# Designing a nanobody against an ArsR/SmtB family transcription factor

The target is an ArsR/SmtB family transcription factor from Pirellulaceae.

Target sequence: MSATTQAKIAKQIASQADVFSALGDPTRLSLLCQLGEGSLYSITQLAEGRPQTRQSIRKHLQILESVRLVTATRRGREQLFQIEPKAIRSAAQSLEAIGRQWEDALGRLKDFVEGSSAK

Starting nanobody, numbered sequentially: QVQLQESGGGLVQAGGSLRLSCAASRSGGGIFATNWYRQPPGMQRELVATIFFFGLTVYADSVKGRFTISRDRARNTVYLQMNSLKPEDTGVYYCNAFAIGFPTDRFEDYWGQGTQVTVSS

Structure prediction before any mutation:
């Protein structure tokens, strides 16, 4: 792999830093998991059953929207949110390009398996 | 909080098939990954298969090509289709979900009660 190609990959990862920062919060990741079911969700629906207030959920959704991981559509008096699958795939492709995140994903799977029952 | 209900275990002859189901009730968030584990008699629990919320699936080498993990989003249920079963597949099969929990606001493991699979020769 040429030095020029490695420089391009590093720049791509750096340009994704805000996306990775947005993903690095448990509440935001949980919201993305819920939105990954493929439907349009209101803030009320996303907040249901969570300890966070609707105001807090709105702030998290704004962060996700600012990095284009979700989009909002206004329908009457409600805002409805949905996941942007291309943005998630693009972030995954950037990590796969360096190879290390693929190994980390497998390592995190092992940690999940072993972390609560490890001996 | 996530509650998991397994079903579909039983006694089957070698070469047969079973489909395990894991129905999830959700409270306050999505599931990052759903896993099937098994615990053979006298052995430690081992990972069998995983499905991530974005659709990636991962399998233990011992079950590749024989087992398929899948998800029915409408029923909020994850399946494990087990084909070409062998006596060494015998064990208690557990569903596990990695999902956000309270009050920690951290992703945590949630476990079902397990379902027995017995493969006779």
């Amino acid at each position: 792999m040429s030095a020029t190609t490695q420089a391009k990959i590093a720049k791509q990862i750096a340009s994704q830093a805000d996306v990775f920062s947005a993903l690095g919060d448990p509440t935001r990741l949980s919201l993305l998991c819920q939105l990954g079911e493929g439907s349009l969700y209101s803030i009320t629906q996303l907040a249901e059953g969570r300890p966070q207030t609707r105001q807090s959920i709105r702030k998290h959704l704004q962060i996700l929207e600012s990095v284009r991981l979700v989009t909002a559509t206004r329908r009457g008096r409600e805002q409805l949110f949905q996941i942007e699958p291309k943005a998630i795939r693009s972030a995954a492709q950037s990590l796969e390009a360096i190879g290390r995140q693929w190994e980390d994903a497998l390592g995190r799977l092992k940690d999940f398996v072993e972390g609560s029952s490890a001996k | 909080q996530v509650q998991l209900q397994e079903s579909g275990g039983g006694l089957v002859q070698a070469g047969g098939s079973l489909r395990l189901s894991c129905a999830a009730s959700r409270s306050g968030g999505g599931i990052f990954a759903t896993n099937w584990y098994r615990q053979p008699p006298g052995m430690q629990r081992e990972l069998v298969a995983t499905i991530f919320f974005f659709g990636l699936t991962v399998y233990a080498d011992s079950v590749k090509g024989r087992f398929t993990i899948s998800r029915d989003r409408a029923r909020n249920t994850v399946y494990l289709q087990m084909n070409s079963l062998k006596p060494e597949d015998t064990g208690v099969y557990y569903c596990n979900a990695f999902a956000i929990g309270f009050p920690t606001d951290r992703f945590e493991d949630y476990w079902g009660q397990g379902t027995q699979v017995t493969v006779s020769s």

Every structure and outcome here comes from a computer prediction, with nothing measured in the lab.

## G30L

Problem: What does leucine do in place of G30 in the binder's CDR1 loop?

Solution: G30L is predicted to weaken binding. Glycine only grazes target S30, C33, Q34 and R50, and the mutant cannot be placed reliably, so crowding is only a guess. The starting design remains the template.

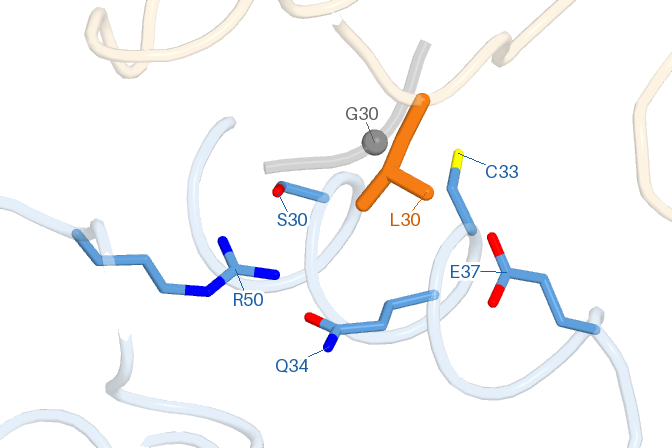
G30L, with the old side chain gray, the new one orange, and target S30, C33, Q34, E37 and R50 blue. These views use one predicted model apiece and draw its polar contacts as dashes; the description keeps to bonds found in a majority of the models.

## D105S

Problem: How does serine compare with aspartate at CDR3 position 105?

Solution: D105S is predicted to strengthen binding and joins the template. Both residues hydrogen bond to target Q52, so the contacts do not explain the gain. Shedding a negative charge may help.

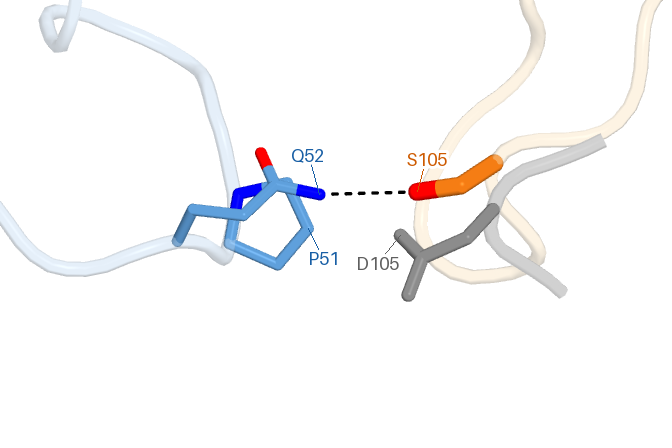
D105S beside target P51 and Q52.

## G29A/G30A

Problem: What if two neighboring CDR1 glycines become alanines?

Solution: Predicted binding stays about the same, and the template is kept. Binder A30 packs against target C33 and Q34, which glycine only brushed, while A29 skims target E37. The binder shifts, gaining contacts such as F102 with target Q34 but losing others, including the hydrogen bond to target Q52.

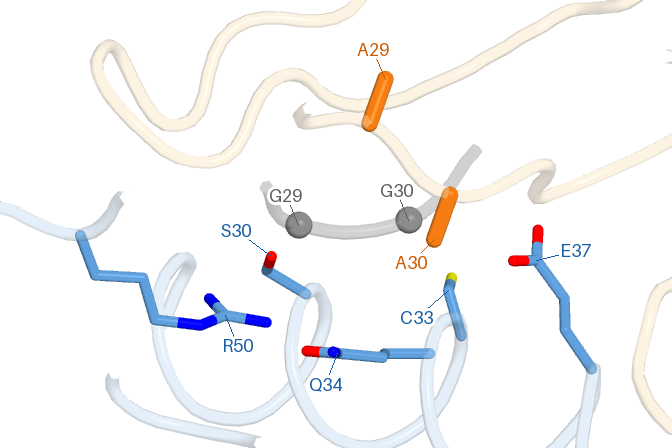
G29A/G30A with target S30, C33, Q34, E37 and R50.

## P103R

Problem: What happens when arginine replaces P103 in CDR3?

Solution: Binding is predicted to weaken, so P103R is set aside. Proline hardly reaches target P51, and the mutant has no dependable pose. The rigid proline ring may help shape the loop in this template.

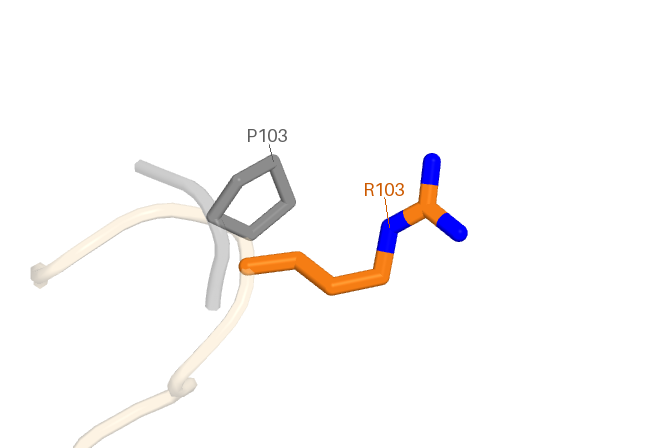
P103R, with no target residue near enough to draw.

## G29A

Problem: How does the binder fare with G29A alone?

Solution: This substitution is predicted to weaken binding sharply and is dropped. Glycine lightly touches target S30, Q34 and R50, and the mutant's placement is uncertain. Since G29A/G30A is neutral, alanine at binder position 30 appears to offset the cost.

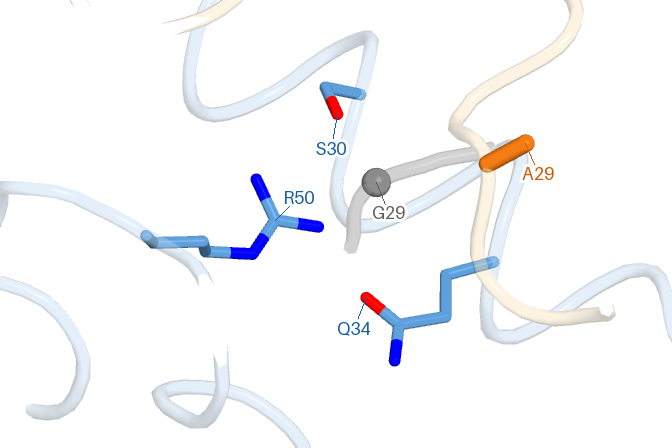
G29A laid onto the template's pose, near target S30, Q34 and R50.

## F32V

Problem: What comes of trading CDR1's F32 for valine?

Solution: Predicted binding becomes much weaker, so F32 stays. Its ring lies against target L29 and C33, whereas the mutant finds no convincing pose. Valine is probably too short to cover this nonpolar patch.

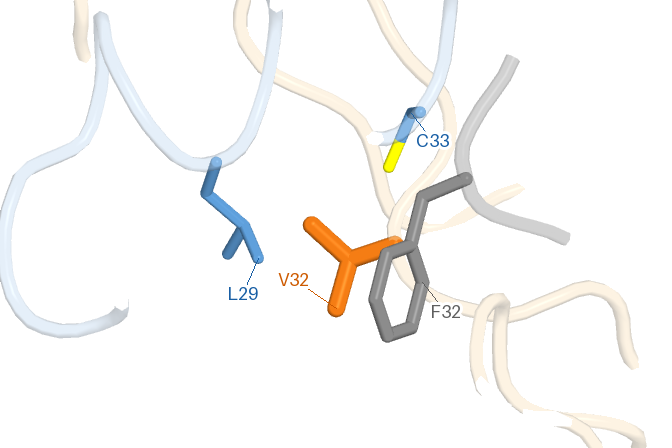
F32V with target L29 and C33.

## G30S

Problem: How does serine do at binder position 30?

Solution: G30S is predicted to weaken binding greatly and is discarded. Glycine skims target S30, C33, Q34 and E37, while serine's contacts cannot be assigned. Serine fares worse than the larger leucine, so its polar hydroxyl may be more of a problem than its size.

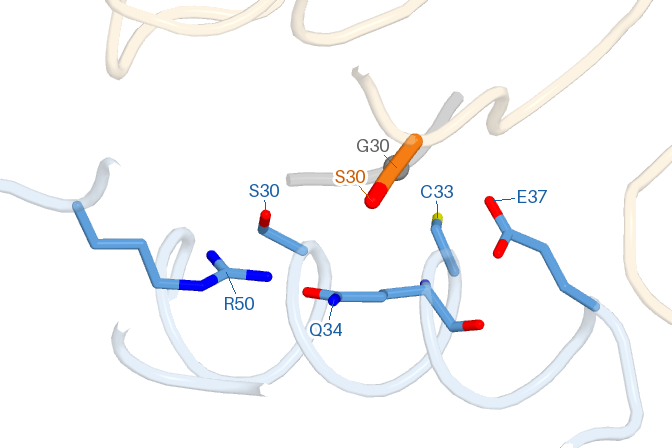
G30S with target S30, C33, Q34, E37 and R50.

## I31W

Problem: What does tryptophan bring to CDR1 position 31?

Solution: The prediction for I31W is far weaker binding, and the template stands. Isoleucine just reaches target C33, and the mutant lacks a trustworthy pose. The bulky ring may disturb the loop.

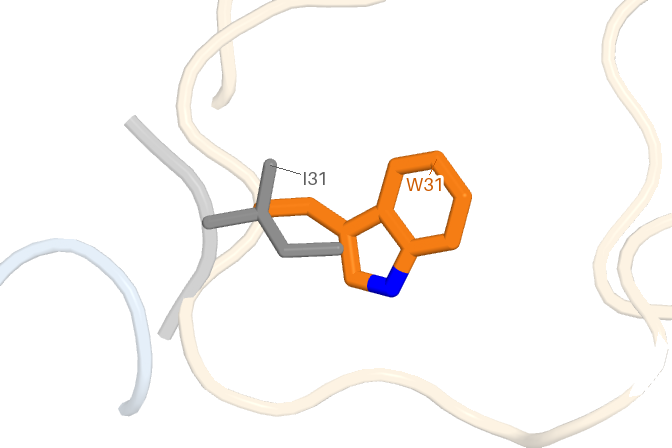
I31W, with no target residue within drawing distance.

## G30A/P103R

Problem: What results from pairing G30A in CDR1 with P103R in CDR3?

Solution: Together they are predicted to strengthen binding, and both enter the template. Binder A30 turns a glancing touch into packing against target C33 and Q34, while R103 only brushes target G49 and P51. As the pose shifts, binder F54 gains packing and a backbone hydrogen bond with target R89, and binder R26 settles against target E37. Some CDR3 contacts with target P26, P51 and Q52 are lost.

P103R alone hurts the same template, so the rescue points to G30A. Whether arginine adds anything is unresolved.

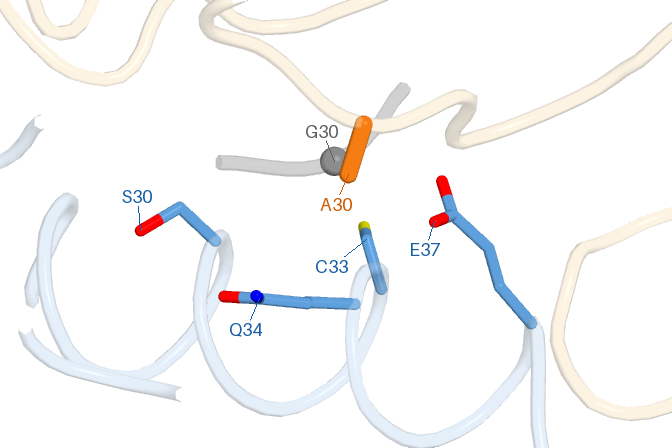
G30A with target S30, C33, Q34 and E37.

## I31T

Problem: What if the binder's I31 becomes threonine?

Solution: Stronger binding is predicted, and I31T is carried forward. A backbone hydrogen bond to target E37 is present before and after, leaving the gain unexplained by contacts. A smaller, more polar side chain may suit this spot, consistent with tryptophan's poor showing.

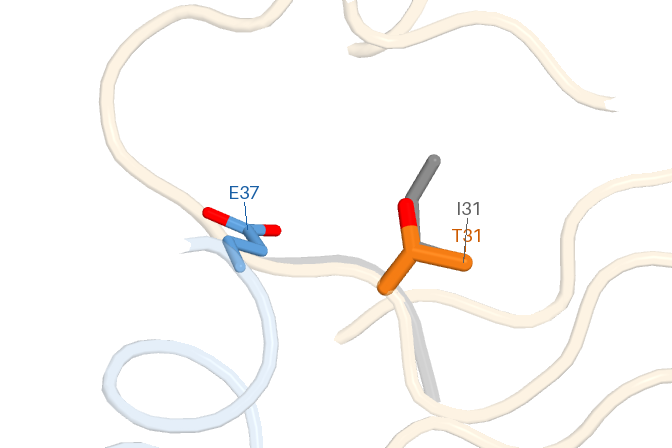
I31T beside target E37.

## G29A

Problem: How does G29A behave in the current template?

Solution: Here it is predicted to strengthen binding, and it is kept. Glycine and alanine both merely graze target E37. With binder A30 and T31 in place, alanine may steady a loop shape that the earlier template does not favor. A substitution's effect can reverse when its surroundings change.

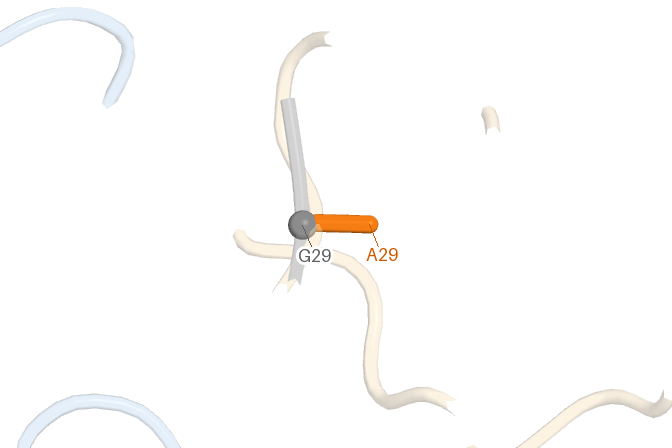
G29A, with no target residue close enough to show.

## F54N

Problem: What follows when asparagine replaces F54 in CDR2?

Solution: F54N is predicted to weaken binding severely, so phenylalanine remains. Its ring rests on target I88 and R89, and the mutant cannot be positioned with confidence. A small amide is probably a poor match for isoleucine and the nonpolar stem of arginine.

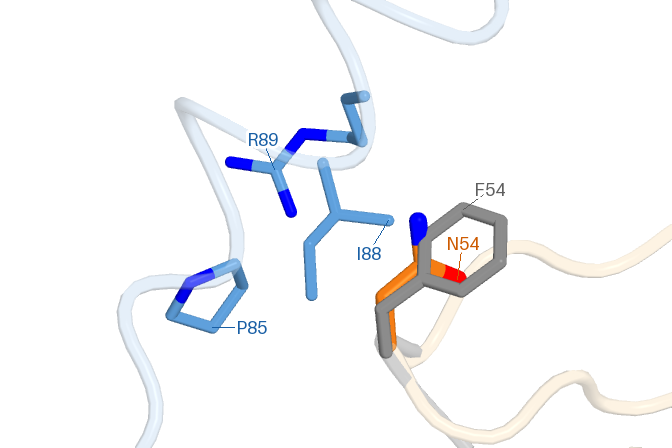
F54N laid onto the template's pose, near target P85, I88 and R89.

## I100N

Problem: How does asparagine compare with isoleucine at CDR3 position 100?

Solution: Predicted binding weakens, and I100N is not kept. Both side chains pack against target S30. Asparagine adds a hydrogen bond to it, and binder F107 gains packing with target S30 and C33. The new bond may not repay the cost of stripping water from the amide.

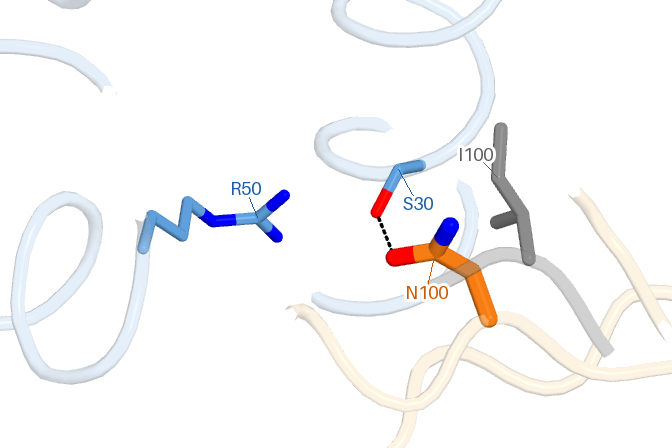
I100N with target S30 and R50, the old binder laid onto the new pose.

## F102I

Problem: What does isoleucine do in place of CDR3's F102?

Solution: It is predicted to weaken binding, leaving the template unchanged. Phenylalanine spans target Q34 and R50, while isoleucine retains only R50. New packing elsewhere in CDR3, against target C33 and P26, apparently cannot make up for the ring's reach.

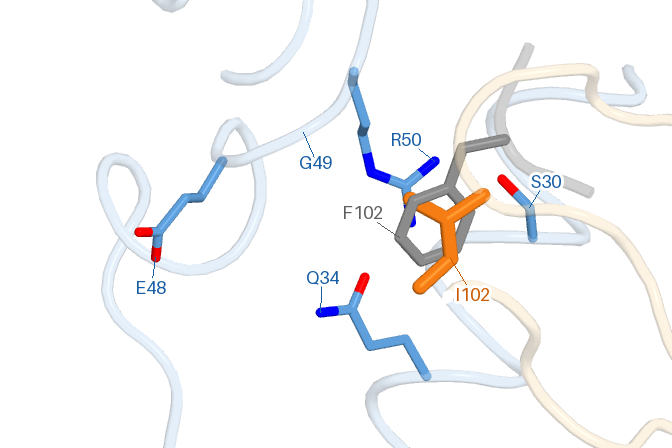
F102I with target S30, Q34, E48, G49 and R50.

## I100T

Problem: What about threonine at binder position 100?

Solution: Weaker binding is predicted for I100T, so isoleucine stays. Threonine preserves the packing against target S30, and binder F107 picks up target C33. With both polar replacements falling short, this position seems to prefer a hydrophobic side chain.

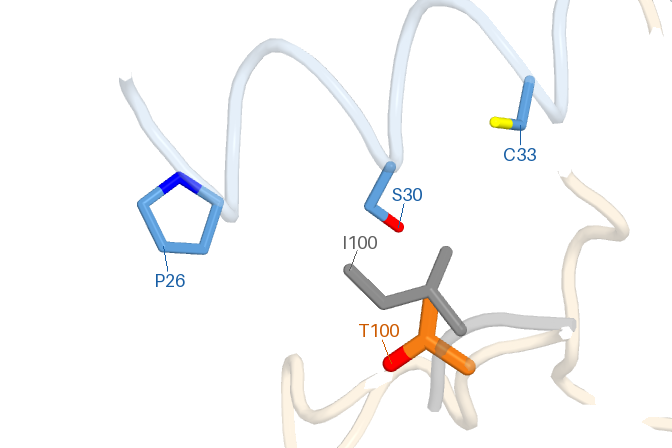
I100T with target P26, S30 and C33.

## A30G

Problem: What happens if the binder's A30 returns to glycine?

Solution: The reversal is predicted to weaken binding, and alanine is retained. Its packing against target C33 and Q34 fades to a light touch, although binder F53 and I100 gain contacts with target L29 and C33, respectively. This mutant isolates the value of alanine's methyl group, which may both fill space and stiffen the loop.

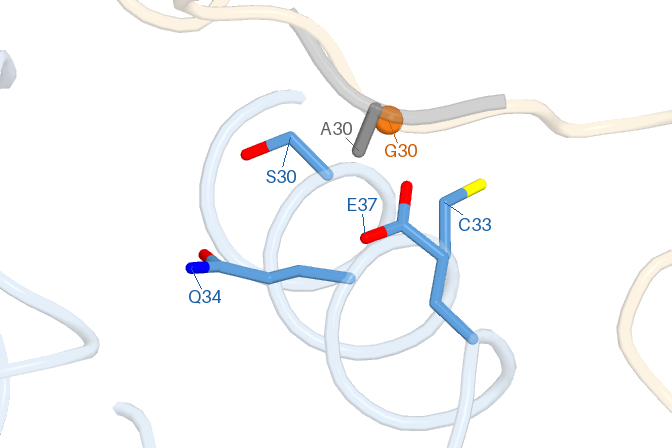
A30G with target S30, C33, Q34 and E37.

## What this target wants

The best design carries G29A/G30A/I31T/P103R/D105S. It is predicted to bind far more strongly than the start, with moderate confidence in the modelled interface.

Final sequence: QVQLQESGGGLVQAGGSLRLSCAASRSGAATFATNWYRQPPGMQRELVATIFFFGLTVYADSVKGRFTISRDRARNTVYLQMNSLKPEDTGVYYCNAFAIGFRTSRFEDYWGQGTQVTVSS

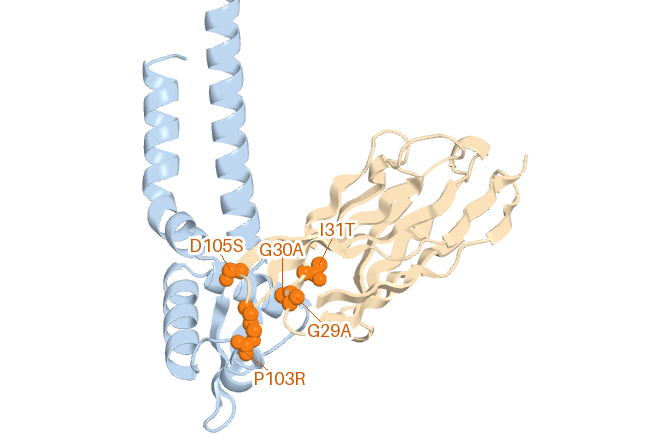
The final complex, with the target pale blue, the binder pale orange and the substituted side chains as orange spheres.

The predictions favor nonpolar cover for the target helix bearing L29, S30, C33 and Q34. On the binder, that means alanine at 30, hydrophobic isoleucine at 100, and aromatic rings at 32 and 102, with another ring at 54 against target I88 and R89.

Binder F53 and F107 extend the packing, while binder R26 forms a salt bridge with target E37 and framework R73 hydrogen bonds to the backbone of target G36. No mutant tests these roles.

The predictions also favor threonine at binder position 31 and serine at 105, while alanine at 29 helps only in the later template. They disfavor valine at 32, isoleucine at 102, small polar residues at 54 and 100, tryptophan at 31, and leucine or serine at 30.